The starting design was a 66-residue minibinder against a MutT/nudix family protein from Mesobacillus. The structures here were computed, and every verdict on binding came from a prediction rather than a measurement.

Target: MNFDTIIEDPLQANVERTIERVAIRAIIMVNNRILLIQSSRGDFKFPGGGLEENESHEECLIREVREETGYIHCIVNDKVGTVTEKKMDEYINNALFQMTSHYYLCDLATDEKQPYNWLGTKLN

Starting binder: MARWFDLRDPRDVELLRAGFRGEPARVFRSIELERRRRGDRSELVLTIYPPGSDEPLRVSAVEVDE

A model of the two together, with the target as the first chain:
């Protein structure tokens, strides 16, 4: 694990509850290429998303990568770090919002990945 | 929208540099793309700096020059 980082805004004294969210993210680099997701604001993000109930980190990444990229076999390798963001929730008084994002190095199975579409041909 | 960026393609590098702003920059201090000389070859290095960490994740691609 290469990093474990906490980003914390100043907290109010009266924290009565915590709202926790967990996200799992994939760093996918293959053959001098990196796979990213373009946000609605035009920024790039690592593939991934929120962890669902009764789902492992690996299952989450496989699901999210398939949903966001179309690749159906994400190979989850080493965990490389965690970022935890803590801030006061905007809507619920005296509530701490905590988002924990776990980052993994990932590969794609060669048998079932969708290659670049540079020739206008798709392999699904 | 998902997209592959080829670190050996200067157009992709420029798009990547321009698009790594906003929320990723709030979470990660920077994602740096730099060219380093490594003996007879050039190396393009992607360095990811998480906030508050002195230990970056570093991934590299080596160009073979003719």
């Amino acid at each position: 694990m290469n990093f474990d980082t906490i980003i914390e805004d100043p907290l109010q004294a009266n924290v009565e509850r915590t709202i926790e969210r967990v996200a799992i993210r994939a760093i996918i680099m293959v053959n001098n290429r990196i796979l990213l997701i373009q946000s609605s604001r035009g920024d790039f993000k690592f593939p991934g998303g929120g962890l669902e109930e009764n789902e492992s980190h690996e299952e989450c990444l496989i699901r999210e990568v398939r949903e966001e990229t179309g690749y159906i076999h994400c190979i989850v390798n080493d965990k490389v770090g965690t970022v935890t963001e803590k801030k006061m929730d905007e809507y619920i008084n005296n509530a701490l919002f905590q988002m924990t994002s776990h980052y993994y190095l990932c590969d794609l199975a060669t048998d079932e990945k969708q290659p670049y579409n540079w020739l206008g041909t798709k392999l699904n | 929208m998902a997209r592959w960026f080829d670190l050996r393609d200067p157009r992709d590098v420029e798009l990547l540099r321009a698009g790594f702003r906003g929320e990723p920059a709030r979470v990660f201090r920077s994602i740096e793309l730099e060219r380093r000389r490594r003996g007879d070859r050039s190396e393009l290095v992607l360095t990811i700096y998480p906030p508050g960490s002195d230990e970056p994740l570093r991934v590299s691609a080596v160009e073979v020059d003719e």

The binder's first strand paired with the target's backbone at I34, L36 and Q38, and its W4 nestled among target I28, V30, L35, Y71 and L108. On the binder's helix, G19 made a backbone hydrogen bond to target F44, while F20 lay against target L36, F44 and F46. Each step mutated the template, the best binder so far.

## Step 1

The variant with L to Y at position 15 was predicted to keep its affinity. Both side chains only grazed target F44 from the helix, so the ring apparently added little. The template stayed.

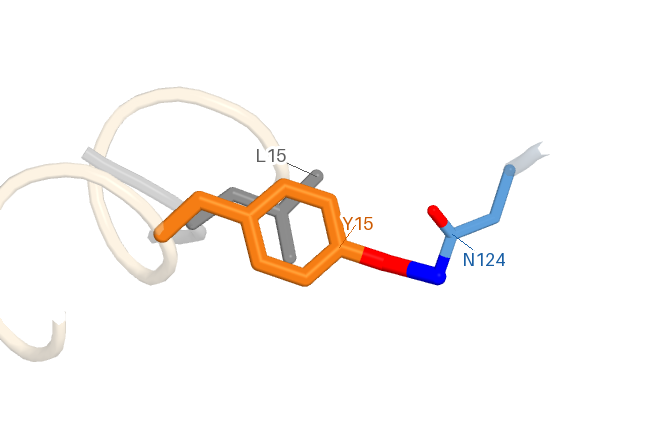
L to Y at position 15 near target N124, with the old side chain gray, the new one orange and target residues blue. Each close-up shows one of several predicted models, with close polar atoms joined by dashes; only those that persist from model to model count as bonds in the text.

## Step 2

For A to K at position 2, R to L at 3 and D to Y at 6, predicted binding ran sharply downward. These first-strand residues had touched target T69, paired with target L36 and formed a salt bridge with target R33, respectively. The variant could not be placed reliably, leaving the cause unresolved, and was dropped.

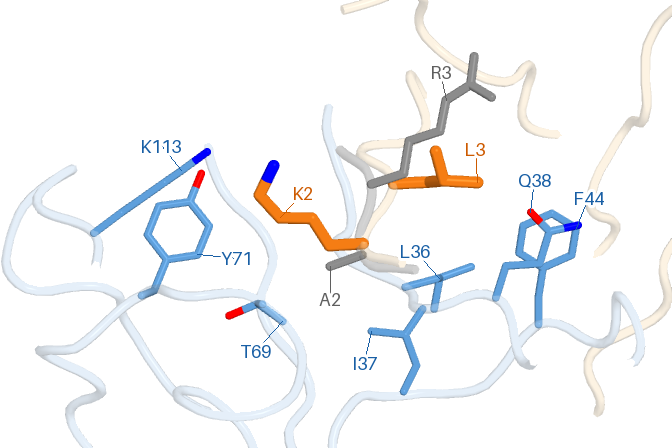
A to K at position 2 and R to L at 3, with target L36, Q38 and T69.

## Step 3

Modeling suggested that, with P to F at position 50, the binder gained affinity. The third-strand proline had brushed target T5, while the phenylalanine found no consistent partner. The binder repositioned, its L16 meeting target F44 and its L7 losing side-chain contact with target N32. The contacts did not clearly explain the gain. This became the template.

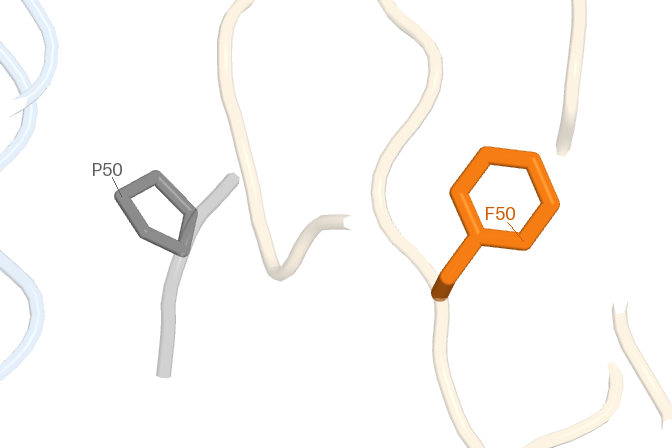
P to F at position 50, with the old binder overlaid on the new pose.

## Step 4

The variant with L to Q at position 15, F to I at 28 and R to Q at 29 kept its predicted affinity. Positions 15 and 29 remained marginal. Loop position 28 gave up target F46 and Y103, while binder A61 reached target M29, perhaps compensating. The template was unchanged.

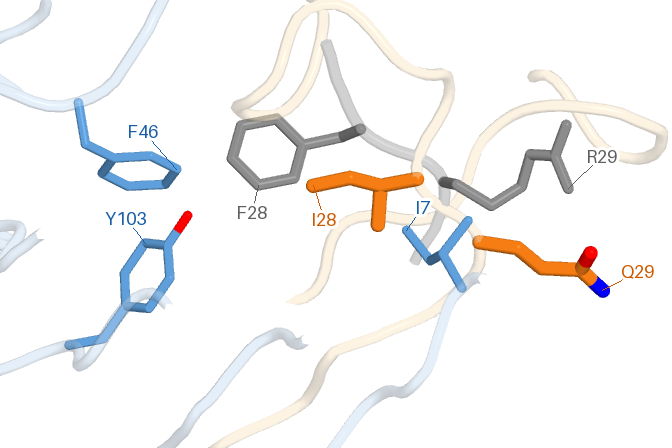
F to I at position 28 and R to Q at 29, with target I7, F46 and Y103.

## Step 5

With W to R at position 4, L to Y at 16 and F to V at 20, computed binding fell steeply. No dependable pose emerged. W4 had occupied a largely hydrophobic patch, and both helix residues had covered target F44, so several losses could have contributed. The mutations were discarded.

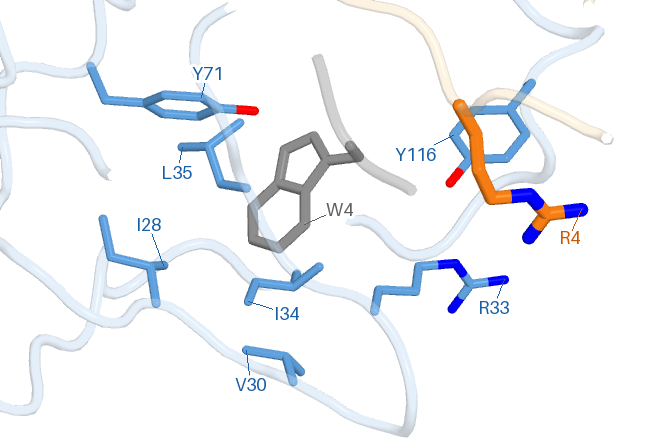
W to R at position 4, overlaid on the earlier pose, with target I28, L35 and Y71.

## Step 6

Modeling indicated that F to L at position 5, P to A at 51 and G to Q at 52 raised affinity. L5 kept the strand pairing with target I34 and contact with target F44, but left target L36. In a previously unengaged loop, A51 skimmed the target, and Q52 lay against target I7 and hydrogen-bonded to the backbone of target E8. The binder resettled, its R3 reaching target Q38 and F44. No mutation could be credited alone, and all entered the template.

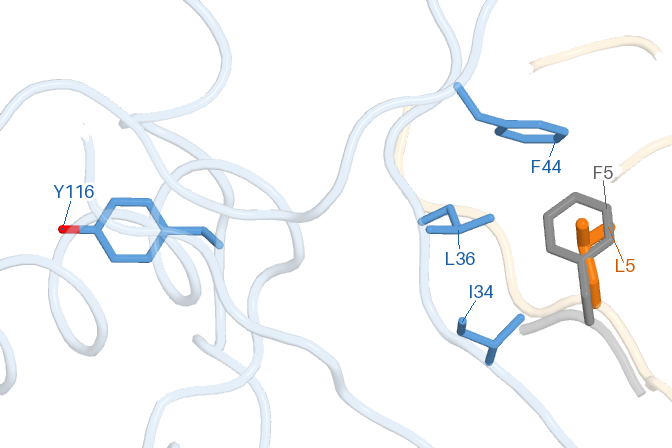
F to L at position 5, with target I34, L36 and F44.

## Step 7

The variant with R to K at position 8, L to F at 15 and I to P at 48 lost much of its predicted affinity. Positions 8 and 15 kept their contacts, but 48 lost target F46. The binder moved, losing its hold on target D43 and E8. Proline, which lacks a backbone NH, may have disturbed the third strand. The template stood.

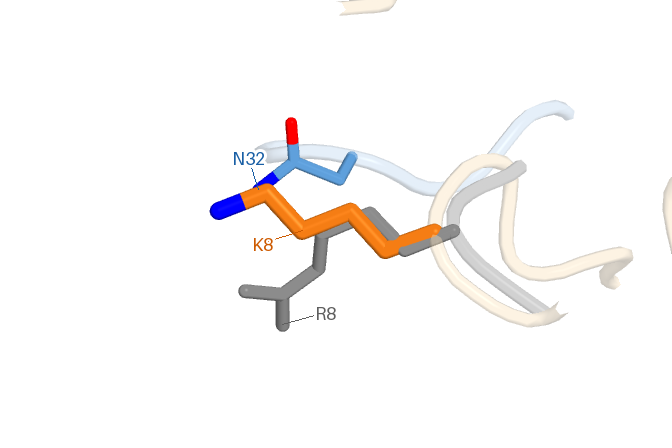
R to K at position 8, beside target N32.

## Step 8

For R to K at position 3, W to D at 4 and R to S at 26, predicted binding was about level. K3 preserved the strand pairing. D4 traded tryptophan's broad hydrophobic contact for a salt bridge with target R33. S26 lost salt bridges with target D9 and E85 but escaped the like charge of target K87. Gains and losses may have cancelled, and nothing was adopted.

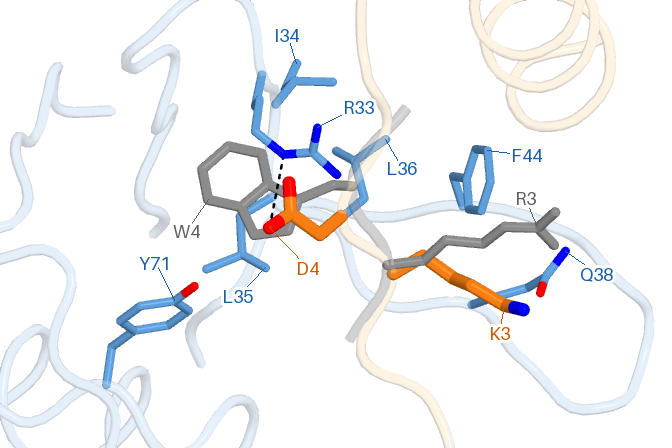
W to D at position 4 and R to K at 3, with target R33, L36 and Q38.

## Step 9

Modeling suggested that V to W at position 27, V to I at 59 and E to Q at 63 cost affinity. W27 and Q63 gained hydrogen bonds to target E85 and N32, respectively. However, fourth-strand I59 kept target I27 while losing M29 and L105, and binder F28 left target F46. The lost hydrophobic contact possibly mattered more. The template stayed.

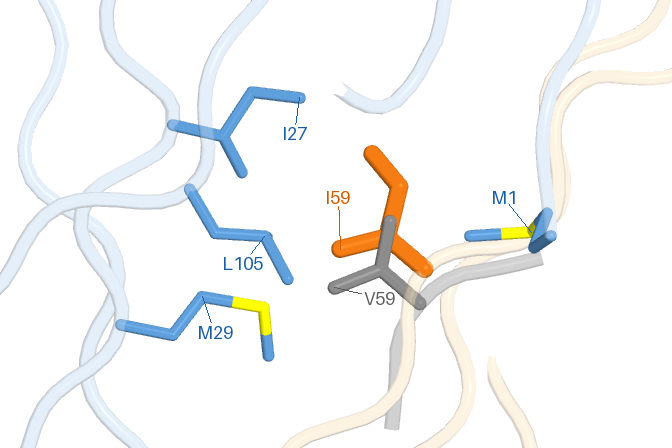
V to I at position 59, with target I27, M29 and L105.

## Step 10

The variant with L to V at position 7, R to A at 8 and L to D at 16 was predicted to bind far more weakly. The shortened loop side chains no longer reached target N32 or I34. D16 formed a salt bridge with target R41 but sat near the like-charged target D43. In the altered pose, binder G19 and F20 both lost target F44, a plausible source of the drop. The variant was set aside.

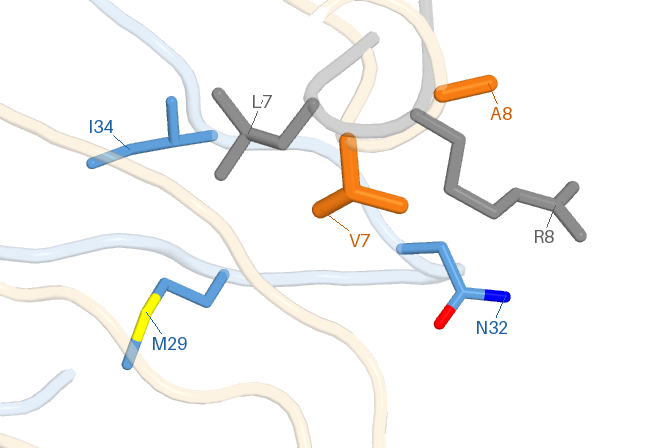
L to V at position 7 and R to A at 8, with target N32 and I34.

## Step 11

For P to G at position 24, the predicted direction was downward. Proline had rested against target D43. Glycine lost that contact, and binder E23 lost its hydrogen bond there, suggesting that the rigid ring helped seat the helix. Proline was kept.

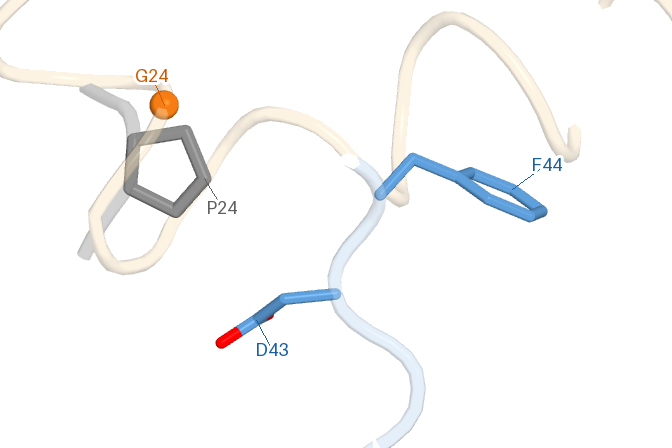
P to G at position 24, with target D43 and F44.

## Step 12

Modeling suggested that V to A at position 27 weakened binding. This helix position exchanged target I7 for V83, and binder V59 lost target I27. Alanine may have filled the space too poorly, and valine remained.

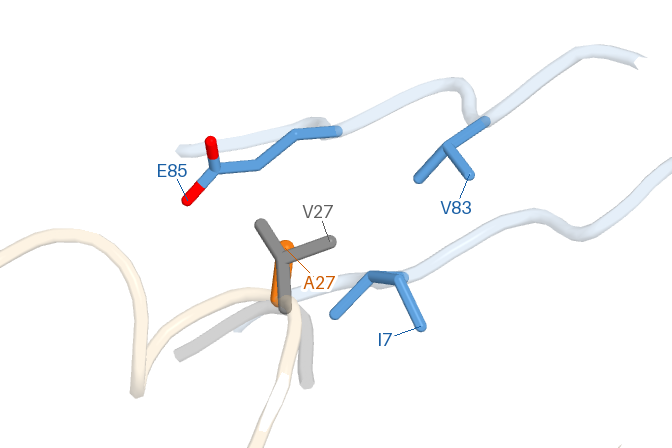
V to A at position 27, with target I7, V83 and E85.

## Step 13

The variant with R to Q at position 8 lost predicted affinity. Both side chains touched target N32, so the local contacts did not explain this, although binder R3 also left target F44. Arginine stayed.

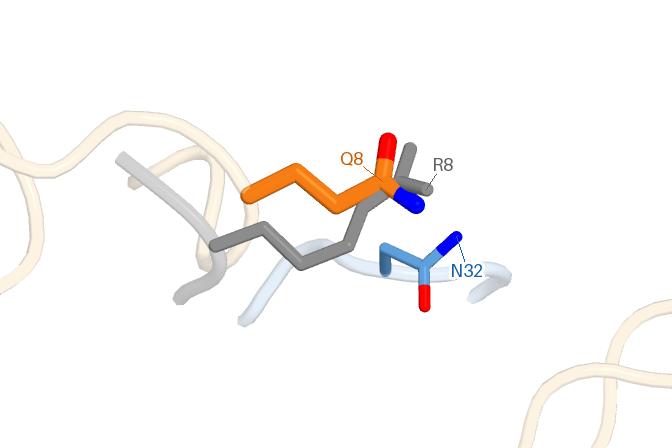
R to Q at position 8, beside target N32.

## Step 14

With L to E at position 15, F to Y at 28 and I to F at 48, computed binding moved upward. E15 hydrogen-bonded to target Q38 and sat more closely against target F44. Y28 and F48 both kept contact with target F46, and Y28 added a hydrogen bond to target Y103. Adding polar bonds while preserving hydrophobic cover probably helped, though the contributions were not separated. This became the template.

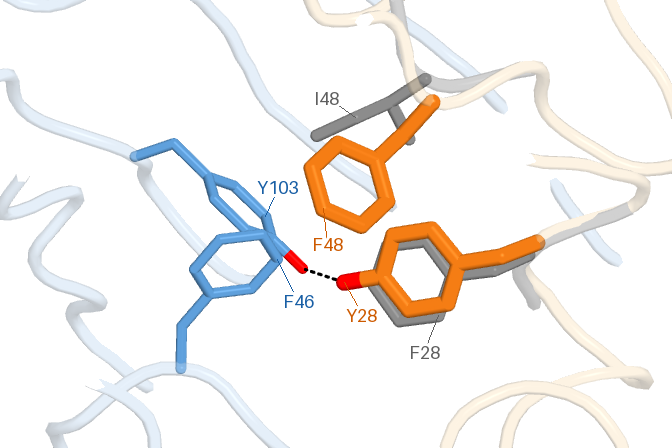
F to Y at position 28 and I to F at 48, with target F46 and Y103.

## Step 15

Modeling suggested that affinity was retained with V to T at position 64. This loop residue lost contact with target N31 but kept its backbone hydrogen bond to target N32, which needed no particular side chain. The template was unchanged.

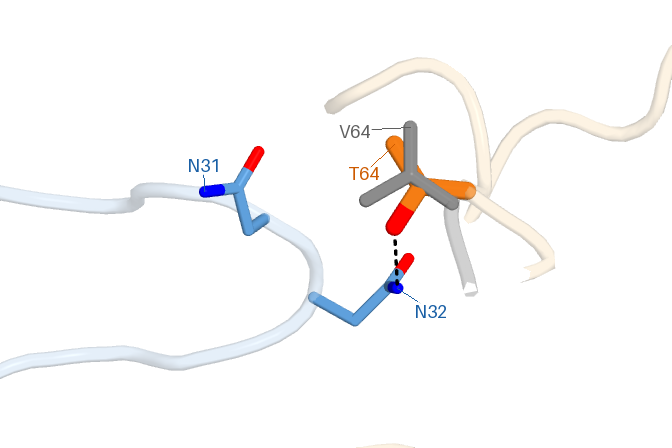
V to T at position 64, with target N31 and N32.

## Step 16

The variant with G to L at position 19 was predicted to lose affinity. Leucine touched target G42 and F44, but the backbone bond to F44 disappeared, as did binder E23's bond to target D43. The side chain probably held the helix away, and glycine was retained.

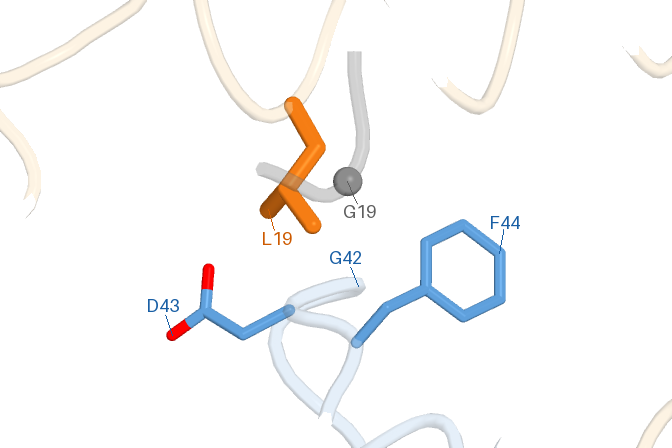
G to L at position 19, with target G42, D43 and F44.

## Step 17

For F to Y at position 20, predicted binding dropped sharply. Phenylalanine had lain against target L36 and F44, whereas tyrosine made no lasting contact. Its hydroxyl was probably hard to accommodate on this nonpolar surface. The template stood.

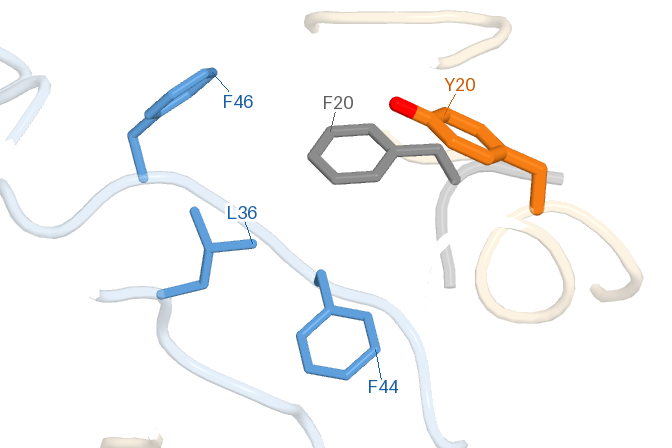
F to Y at position 20, with target L36, F44 and F46.

## The final design

The best design came from step 14 and also carried the mutations of steps 3 and 6. It was predicted to bind far better than the start, with a confidently modelled interface in which binder F50 now lay against target F3, T5 and V83.

Final binder: MARWLDLRDPRDVEELRAGFRGEPARVYRSIELERRRRGDRSELVLTFYFAQSDEPLRVSAVEVDE

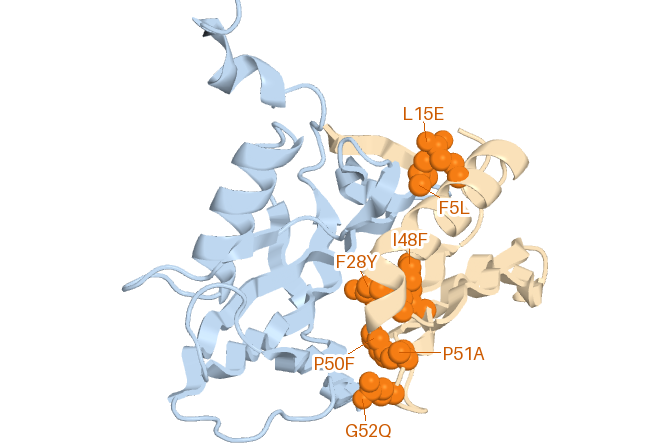
The final complex, with the target pale blue, the binder pale orange and side chains differing from the start as orange spheres.

The predictions favored a first strand paired along target I34 to Q38 and a helix seated closely on target D43 and F44. Single mutations supported glycine at binder position 19, phenylalanine at 20, proline at 24, valine at 27, arginine at 8 and phenylalanine at 50. Bulk at 19, a hydroxyl at 20 and smaller residues at 24 or 27 were disfavored.

Grouped mutations gave weaker support for aromatics at binder positions 28 and 48 over target F46, for hydrogen-bonding side chains at 15, 28 and 52, and for avoiding proline at 48. Binder L57 and V59 covered further hydrophobic surface around target I27. Binder W4 made broad contact yet was replaceable in one combination, and positions 15 and 64 tolerated change.